# Swapping side chains on a minibinder against a DUF4397 protein

The target was a DUF4397 domain-containing protein from Lachnospiraceae. Its site combined a helical stretch rich in aromatic and aliphatic side chains with strands and loops that carried a basic patch, an acidic patch and exposed backbone.

Target sequence: MSSLLEILSPMPIYSFLIIYYTNSFLRSGFMQKKEMVPQAFIRFFHAFPSGESFTLYLDEKPLAQDLLFEDFTHYFSLEPGTHTLELRHTHTHEMITTKKISVFNQKIYTCLIAPASFKLLTPICFFLEDIRRPLPDGHLVIRLGHFAATISRLELSLEEEKTLFRHISFGELSSYTAFPPGNYTLKLQEAATHTVLFTQSIKLKPYRFYSVYAVGQGTKDYPYLAILPLDGPSYL

Starting minibinder, 71 residues: DESFTRRFGRKLLEVRIEGEEIVIRIFRVDRDGRRRLLKEFDFHRSDFEDDEELERFIDMLEDVLQMHRAL

Modelled complex:
Amino acid sequence: MSSLLEILSPMPIYSFLIIYYTNSFLRSGFMQKKEMVPQAFIRFFHAFPSGESFTLYLDEKPLAQDLLFEDFTHYFSLEPGTHTLELRHTHTHEMITTKKISVFNQKIYTCLIAPASFKLLTPICFFLEDIRRPLPDGHLVIRLGHFAATISRLELSLEEEKTLFRHISFGELSSYTAFPPGNYTLKLQEAATHTVLFTQSIKLKPYRFYSVYAVGQGTKDYPYLAILPLDGPSYL
Amino acid sequence: DESFTRRFGRKLLEVRIEGEEIVIRIFRVDRDGRRRLLKEFDFHRSDFEDDEELERFIDMLEDVLQMHRAL
């Protein structure tokens, strides 16, 4: 135990491991002190299938810089209340969109940059909540967010012949659904044709909040894929 | 001698166990499937008290790789 931590200490990823180690320690009592400090959490996710780099500003300050397709940030803390979010091209500083957001104490959010519709490849920001909820004993929760261009409706399965999410429209984020931990084959399909768009072997762990984000546009450079982040309610 | 890989978006975790040597690599995978090494950890098996400690370390790396992509 101690020798492992000493080996890891000079590396940037090690600071995240220290924070991760302390999460189980913080569950015992210090969570009361964190809950008394008014704060909300937000992360940013570049889900727009292009080579463009975006930078997000919160209240005119650059918060998430040089995001590329498939990048997502850690959660930033911010004061509850109304904030102004600006999305700009990184290199030209050209404004893409601006949005006022309202964030609430102890709530967790994802701002996802994606096509405006399945037919219109114009980047916009979707402001989503990573909703806290009780977890069934020994279980995880998982949801599907559909942001794949050119696809009107998706379905997702983790097990053969068992569709977990059906008829998910572009821009829709499903509710979190309880599911047992295990090793699965994730399969994304177009709902109307049952065409398989993407498959991947995955491992799902108990007591975690997962999102599956379907992204891409079905081209060689930007194929359809699923991005599977661990959501903030798992550890915040 | 054992090895496995696990994909986390555009990141790939590779674990190789060859005798007493444990090599853990994290790659970024580009659109062509080519791998760019981001980080390598080199351990001796004695750096861990038992297999359970190694498994817990790998489990934590997997969680961190799913929290963000700062590497």
């Amino acid at each position: 135990m101690s020798s492992l931590l000493e080996i890891l200490s000079p590396m940037p990823i090690y600071s995240f491991l220290i924070i991760y180690y302390t999460n189980s320690f913080l569950r015992s009592g210090f969570m009361q002190k964190k809950e008394m400090v008014p704060q909300a959490f937000i992360r940013f996710f570049h889900a727009f299938p292009s080579g463009e780099s975006f930078t997000l500003y919160l209240d005119e300050k650059p918060l998430a810089q040089d995001l590329l397709f498939e990048d997502f940030t850690h959660y930033f803390s911010l004061e509850p209340g109304t904030h102004t979010l600006e999305l700009r091209h990184t290199h030209t500083h050209e404004m893409i969109t601006t949005k006022k957001i309202s964030v609430f104490n102890q709530k967790i959010y994802t701002c996802l940059i994606a096509p405006a519709s399945f037919k219109l490849l114009t980047p916009i920001c979707f402001f989503l909540e990573d909703i806290r909820r009780p977890l069934p004993d020994g279980h995880l929760v998982i949801r599907l967010g559909h942001f794949a261009a050119t696809i009107s409706r998706l379905e997702l399965s983790l097990e053969e012949e068992k569709t977990l999410f059906r008829h998910i429209s572009f821009g829709e984020l499903s509710s979190y659904t309880a599911f047992p931990p295990g090793n699965y084959t994730l399969k994304l399909q177009e709902a109307a044709t049952h065409t398989v768009l993407f498959t991947q072997s995955i491992k799902l762990k108990p007591y975690r909040f997962y999102s599956v984000y379907a992204v891409g546009q079905g081209t060689k450079d930007y194929p359809y894929l699923a991005i599977l982040p661990l959501d903030g309610p798992s550890y915040l | 001698d054992e090895s496995f890989t696990r994909r986390f978006g555009r990141k790939l975790l590779e674990v190789r166990i060859e005798g007493e040597e444990i090599v853990i690599r994290i790659f970024r995978v580009d659109r062509d499937g080519r791998r760019r090494l981001l980080k390598e950890f080199d351990f001796h098996r004695s750096d861990f008290e038992d297999d359970e400690e190694l498994e817990r370390f790998i489990d934590m790396l997997e969680d961190v790789l799913q929290m963000h992509r700062a590497l």

All the structures here were computed models, and every binding outcome was predicted from them rather than measured.

The starting binder laid its helix across the site. Its Asp59, Glu62 and Asp63 faced target Lys203, Lys205 and Arg208, while its Met60, Val64 and Met67 met nonpolar surface. From a loop, binder Arg10 reached target Glu70. Each candidate was made from the best design so far, called the template, and compared with it.

## 1. Glu49Asp/Glu53Asp

Glu49Asp/Glu53Asp left predicted binding about where it was. Neither binder position, 49 in a loop or 53 in the helix, held a lasting contact with the target before or after. Shortening these acids preserved their charge and apparently changed little that the target could sense, so the starting design remained the template.

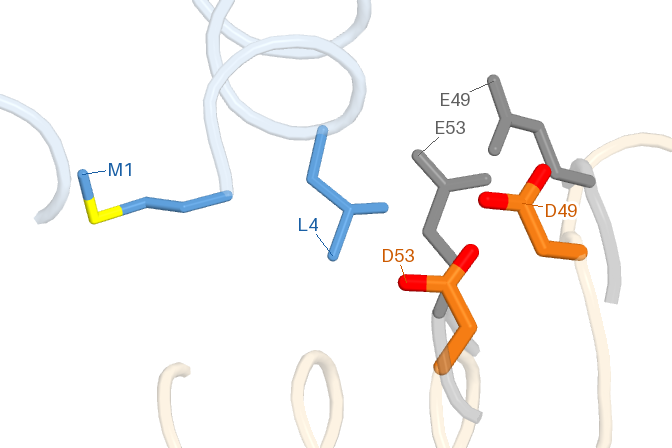
Glu49Asp/Glu53Asp with target Met1 and Leu4, showing old side chains in gray, new ones in orange and target residues in blue. In every panel, a dashed line is a polar contact in that particular model; the text counts only contacts that most of the models share.

## 2. Phe41Leu

Phe41Leu gave neither a better nor a poorer predicted binder and was not kept. The phenylalanine, on the binder's fourth strand, had no stable partner on the target. The pose shifted and the leucine grazed target Leu8, probably burying too little surface to matter.

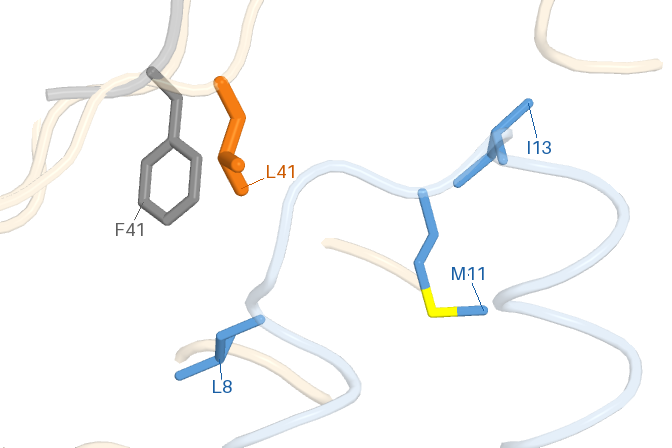
Phe41Leu with target Leu8, Met11 and Ile13.

## 3. Arg31Glu

With Arg31Glu, the modelled interface held level and the template stayed. The binder's loop arginine had brushed target Asp221 and Tyr222, whereas the glutamate made no lasting contact. Elsewhere, binder Met60 picked up target Leu17. The charge reversal was presumably tolerated because the original contact was so marginal.

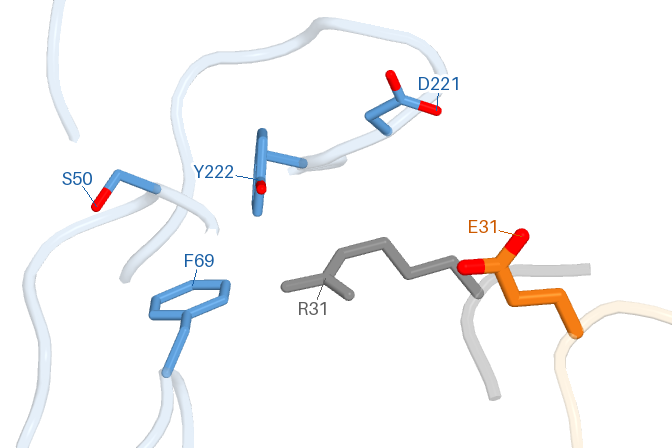
Arg31Glu with target Ser50, Phe69, Asp221 and Tyr222.

## 4. Lys39Ala

Lys39Ala made no real difference to predicted binding and was set aside. The lysine, on the binder's fourth strand, had not engaged the target. In a shifted pose the alanine rested against target Met11, a compatible nonpolar pairing, although a methyl group offers little area to bury.

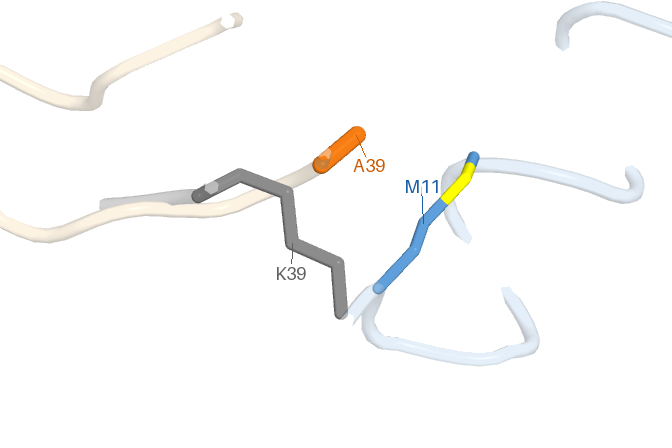
Lys39Ala with target Met11.

## 5. Arg28Lys/Glu62Met

Arg28Lys/Glu62Met was a poorer predicted binder and was dropped. In the template, Arg28 on the third strand had no persistent contact, while Glu62 on the helix formed salt bridges with target Lys203 and Lys205. The candidate could not be placed reliably on the target, so its contacts were unknown. Losing an acid beside two lysines seemed the likelier cause, but the swaps were not separated.

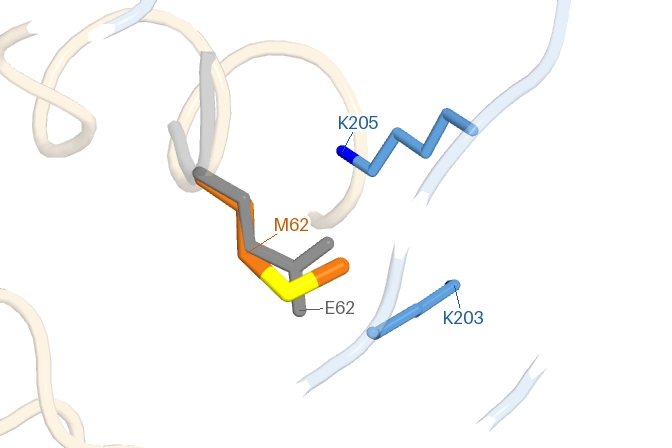
Glu62Met, laid onto the template's pose, with target Lys203 and Lys205.

## 6. Phe43Asn/Ala70Glu

With Phe43Asn/Ala70Glu the modelled interface improved, and this candidate became the template. Binder position 43, on the fourth strand, had no settled contact as either residue. Position 70, in the binder's C-terminal loop, went from no stable contact to a glancing one with target His74.

More happened elsewhere as the pose moved. Binder Arg7 took over from Arg10 in the salt bridge to target Glu70, binder Met60 gained target Leu17, and binder Arg69 hydrogen-bonded to the backbone of target Gln65. Binder Arg6 also left target Lys203, which may have relieved a repulsion between positive charges. Neither swap could be credited on its own.

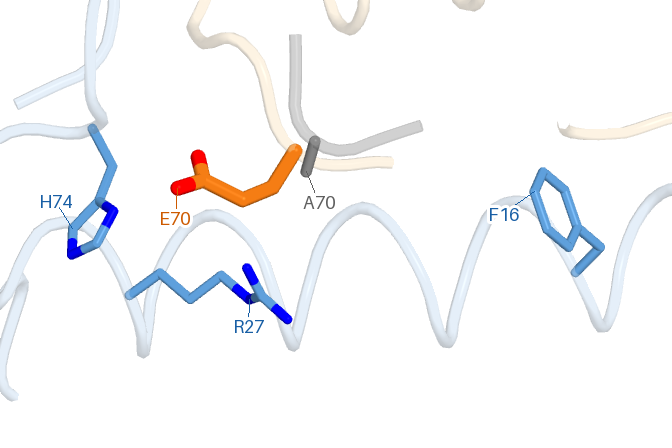
Ala70Glu with target Phe16, Arg27 and His74.

## 7. Asn43Trp/Asp63Tyr

Asn43Trp/Asp63Tyr produced a far poorer predicted binder and was discarded. Binder Asn43 had no regular partner, but Asp63, on the helix, had formed salt bridges with target Lys205 and Arg208 and leaned on Leu230. No trustworthy pose emerged for the candidate. A bulky, neutral tyrosine could not replace those charge pairs, which plausibly explained the loss, though the tryptophan may have contributed.

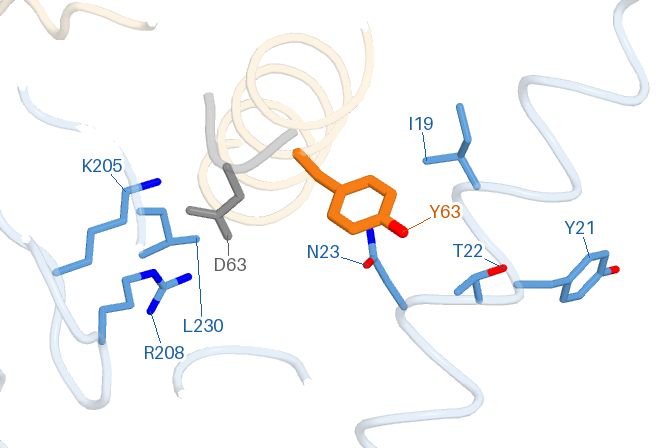
Asp63Tyr with target residues including Tyr21, Lys205, Arg208 and Leu230.

## 8. Arg31Gln

Arg31Gln was a better predicted binder and was carried forward. In the template, this loop arginine lay against target Tyr222 and hydrogen-bonded to it. The glutamine only skimmed target Gly51 and Tyr222, so the local contacts did not explain the gain.

Binder Arg10, however, recovered its salt bridge with target Glu70, suggesting that a smaller, neutral residue at 31 let the binder settle differently. Glutamate had brought no benefit there, but it differed in charge and was tried on an earlier template.

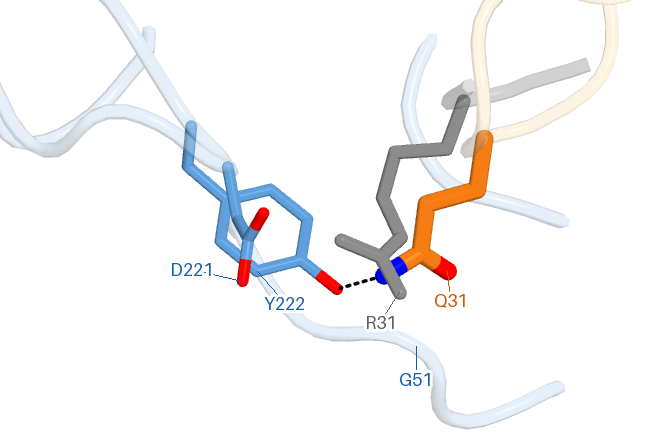
Arg31Gln with target Gly51, Asp221 and Tyr222.

## 9. His68Gly

His68Gly improved the modelled interface and joined the template. The histidine, just past the binder's helix, had contacted target Tyr20, Thr73 and His74 and hydrogen-bonded to Ser24. Glycine gave up those side-chain interactions and, in a shifted pose, made a backbone-to-backbone hydrogen bond with target His74. Binder Arg10 gained contact with target Asp71, while binder Arg69 let go of target Gln65, Asp66 and Leu67.

Glycine's small size and conformational freedom probably allowed the two main chains to meet. A side chain with many contacts was thus not necessarily the one the predictions preferred.

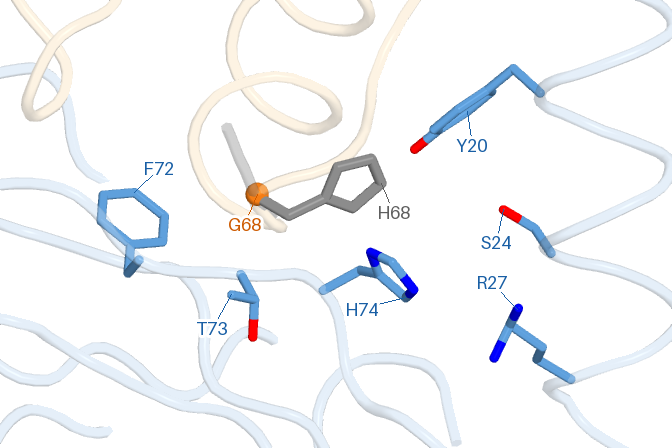
His68Gly with target Tyr20, Ser24, Arg27, Phe72, Thr73 and His74.

## 10. Leu71Phe

Predicted binding was essentially unchanged by Leu71Phe, which was not retained. Both leucine and phenylalanine at the binder's C-terminus lay against target Phe16, so either hydrophobe seemed to serve. The pose shifted, bringing binder Phe41 onto target Ile13, binder Phe57 onto target Leu17, and binder Asp63 into a hydrogen bond with target Tyr21, all without net benefit.

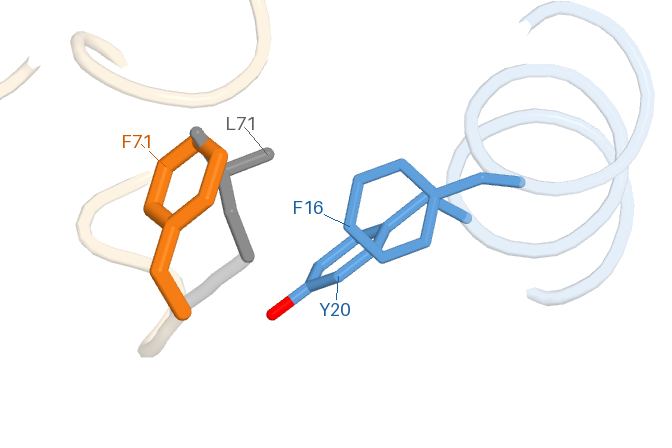
Leu71Phe with target Phe16 and Tyr20.

## 11. Glu62Arg

With Glu62Arg the modelled interface deteriorated sharply, and the template stood. The glutamate on the binder's helix had paired with target Lys205, and the arginine candidate found no dependable placement. The swap removed a salt bridge and would have pointed a positive charge at a basic patch. Together with the milder loss in the candidate carrying neutral methionine, this argued for an acid at 62.

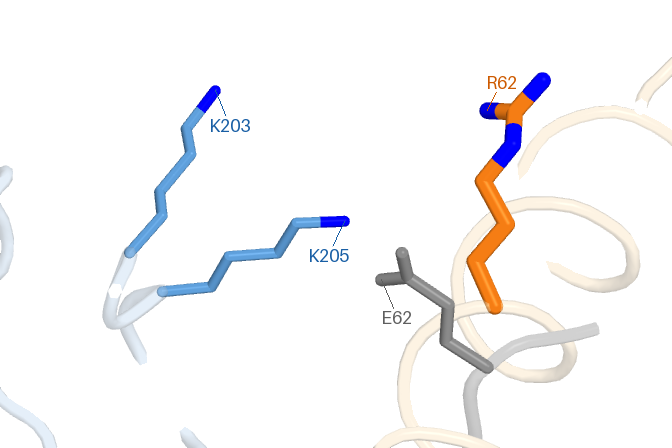
Glu62Arg with target Lys203 and Lys205.

## 12. Arg7His

Arg7His was about as good a predicted binder as the template and did not replace it. The arginine, on the binder's first strand, had formed a salt bridge with target Glu70, while the histidine merely brushed target Gln200. Binder Arg10 also lost its bridge to that glutamate but gained target Leu68, and binder Gln31 slipped off target Gly51. These salt bridges therefore looked dispensable, or at least easily compensated.

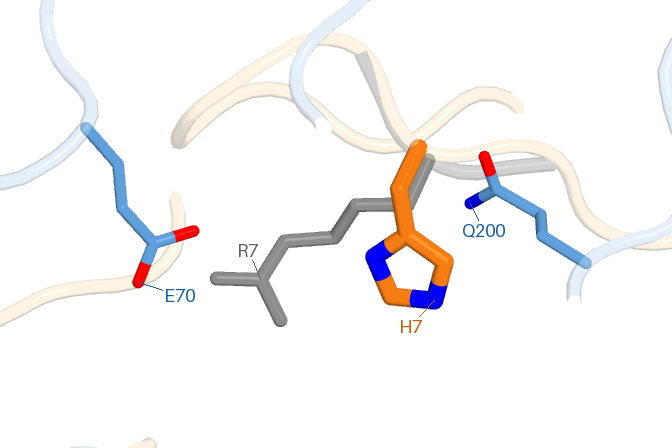
Arg7His with target Glu70 and Gln200.

## 13. Met60Phe

Met60Phe left the modelled interface no better and no worse, so methionine stayed. From the binder's helix it had nestled among target Leu17, Tyr20 and Tyr21, whereas the phenylalanine met Phe16 and Tyr20. This broad hydrophobic face appeared to accept either a flexible chain or a ring, trading one set of neighbours for another.

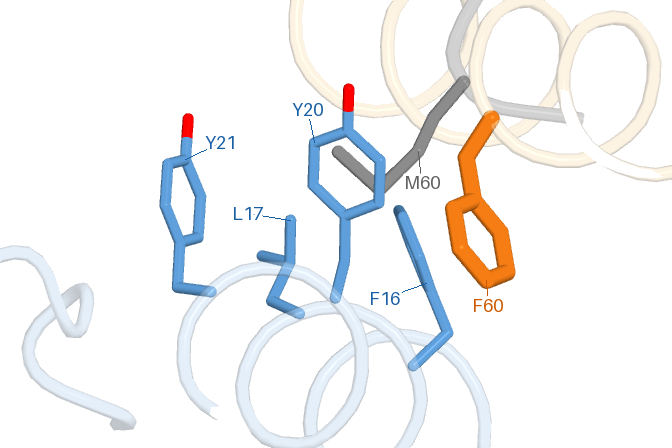
Met60Phe with target Phe16, Leu17, Tyr20 and Tyr21.

## 14. Phe8Met

Phe8Met had no appreciable effect on predicted binding and was passed over. Both side chains, on the binder's first strand, made only faint contact with target Phe72, and binder Gln31 lost its contact with target Gly51. Exchanging hydrophobes at so lightly engaged a position probably altered little of the buried interface.

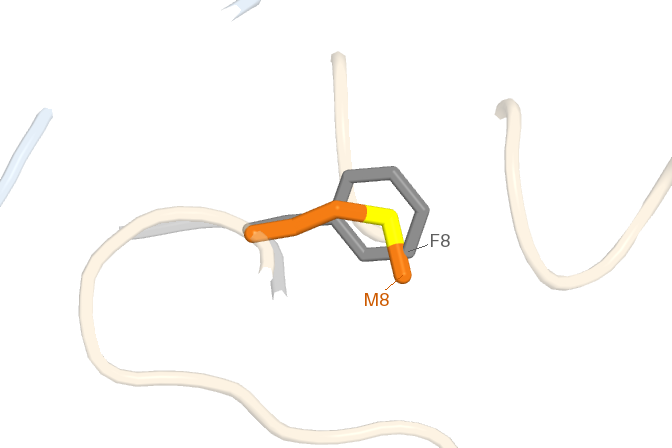
Phe8Met, with no target residue near enough to be drawn.

## 15. Gly9Glu

Gly9Glu made a much poorer predicted binder and was rejected. The binder's loop glycine had sat just within reach of target Glu70, Phe72 and Ile227. Glutamate pressed against all three and hydrogen-bonded to the backbone of target Leu228. As the pose moved, binder Arg7 and Arg10 lost their salt bridges to target Glu70, while binder Arg69 gained one to target Asp71 and hydrogen bonds to the backbone of target Gln65 and Asp66.

Since Arg7His had shed the same bridges harmlessly, the likelier problem was crowding, perhaps worsened by placing one acid beside another.

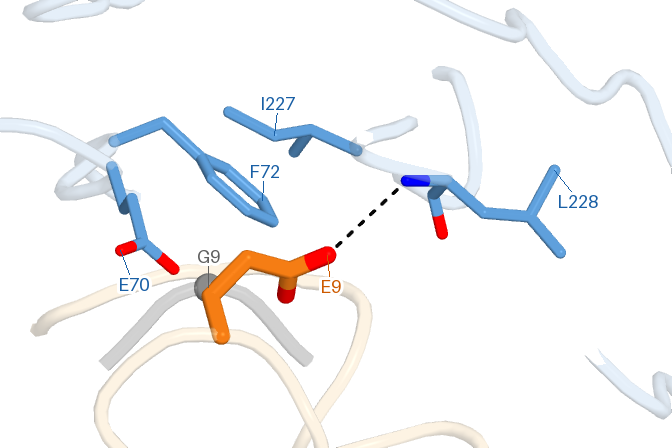
Gly9Glu with target Glu70, Phe72, Ile227 and Leu228.

## 16. Gly9Ile/Gln66Met

Under Gly9Ile/Gln66Met the modelled interface deteriorated severely, and neither swap was kept. Isoleucine lay firmly against target Glu70, Phe72 and Ile227, which glycine had only grazed. On the binder's helix, methionine kept the main-chain hydrogen bond to target Leu230 and contacted Tyr210, Leu228 and Leu230, but it lost the glutamine's hydrogen bond to the Leu228 backbone.

The altered pose returned binder Arg6 to the like-charged target Lys203, moved the salt bridge of binder Arg10 from target Glu70 to Asp71, and pulled binder Gln31 off target Gly51 and Leu68. Bulk at position 9 would account for both this result and Gly9Glu, although the share due to Gln66Met remained unknown.

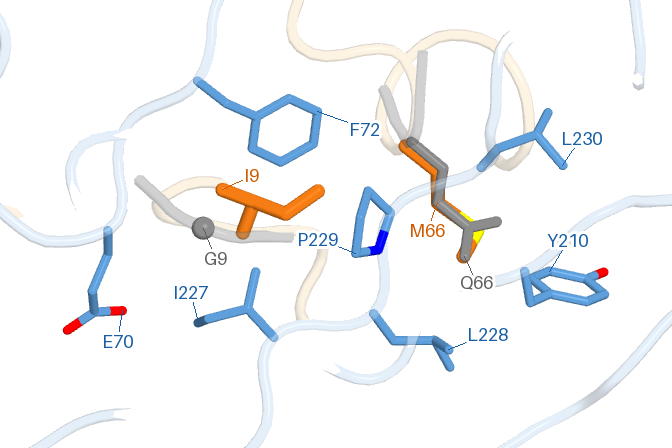
Gly9Ile/Gln66Met with target Glu70, Phe72, Tyr210, Ile227, Leu228, Pro229 and Leu230.

## 17. Asp63Asn

Asp63Asn was a far poorer predicted binder, and the aspartate stayed. From the binder's helix it had bridged target Lys205 and Arg208, hydrogen-bonded to Tyr20 and fitted against Tyr20 and Leu230. With asparagine, no reliable arrangement of the complex was found. Because the amide is nearly the same size and can still form hydrogen bonds, the result pointed to the negative charge itself, consistent with the candidate carrying Asp63Tyr.

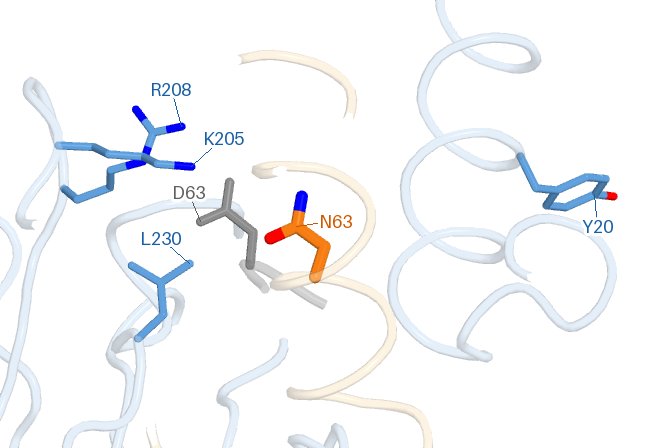
Asp63Asn with target Tyr20, Lys205, Arg208 and Leu230.

## The final design and what the target favored

The best design was candidate 9, which carried Arg31Gln/Phe43Asn/His68Gly/Ala70Glu. It was a far better predicted binder than the start, and its interface was modelled with confidence.

Final sequence: DESFTRRFGRKLLEVRIEGEEIVIRIFRVDQDGRRRLLKEFDNHRSDFEDDEELERFIDMLEDVLQMGREL

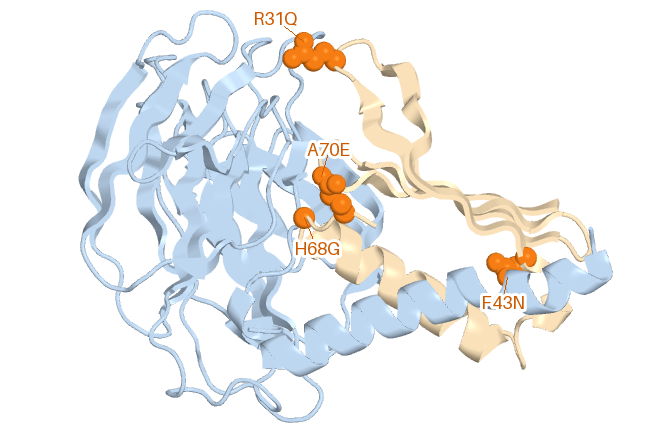
The final complex, with the target pale blue, the binder pale orange and the side chains that differ from the start as orange spheres.

Above all, the predictions favored an acidic helix face against the target's basic patch, with binder Asp63 pairing with Lys205 and Arg208, and binder Glu62 with Lys205. Binder Glu55 and Asp59 added bridges to target Lys203, though neither was varied. Alongside them, binder Phe48, Phe57, Met60, Leu61, Val64 and Leu71 covered the target's hydrophobic face from Ile13 to Tyr21, and phenylalanine served about equally well at 60 and 71. Binder Met67 rested on target Leu230 and Tyr235, next to the hydrogen bonds from binder Gln66 to the target backbone.

The predictions also favored glycine where the chains came close, at binder position 9 beside target Phe72 and Ile227 and at 68 beside target His74, along with a neutral glutamine at binder position 31. The changes to avoid were neutralizing or reversing the acids at 62 and 63 and adding bulk at 9, even when that bulk made new contacts.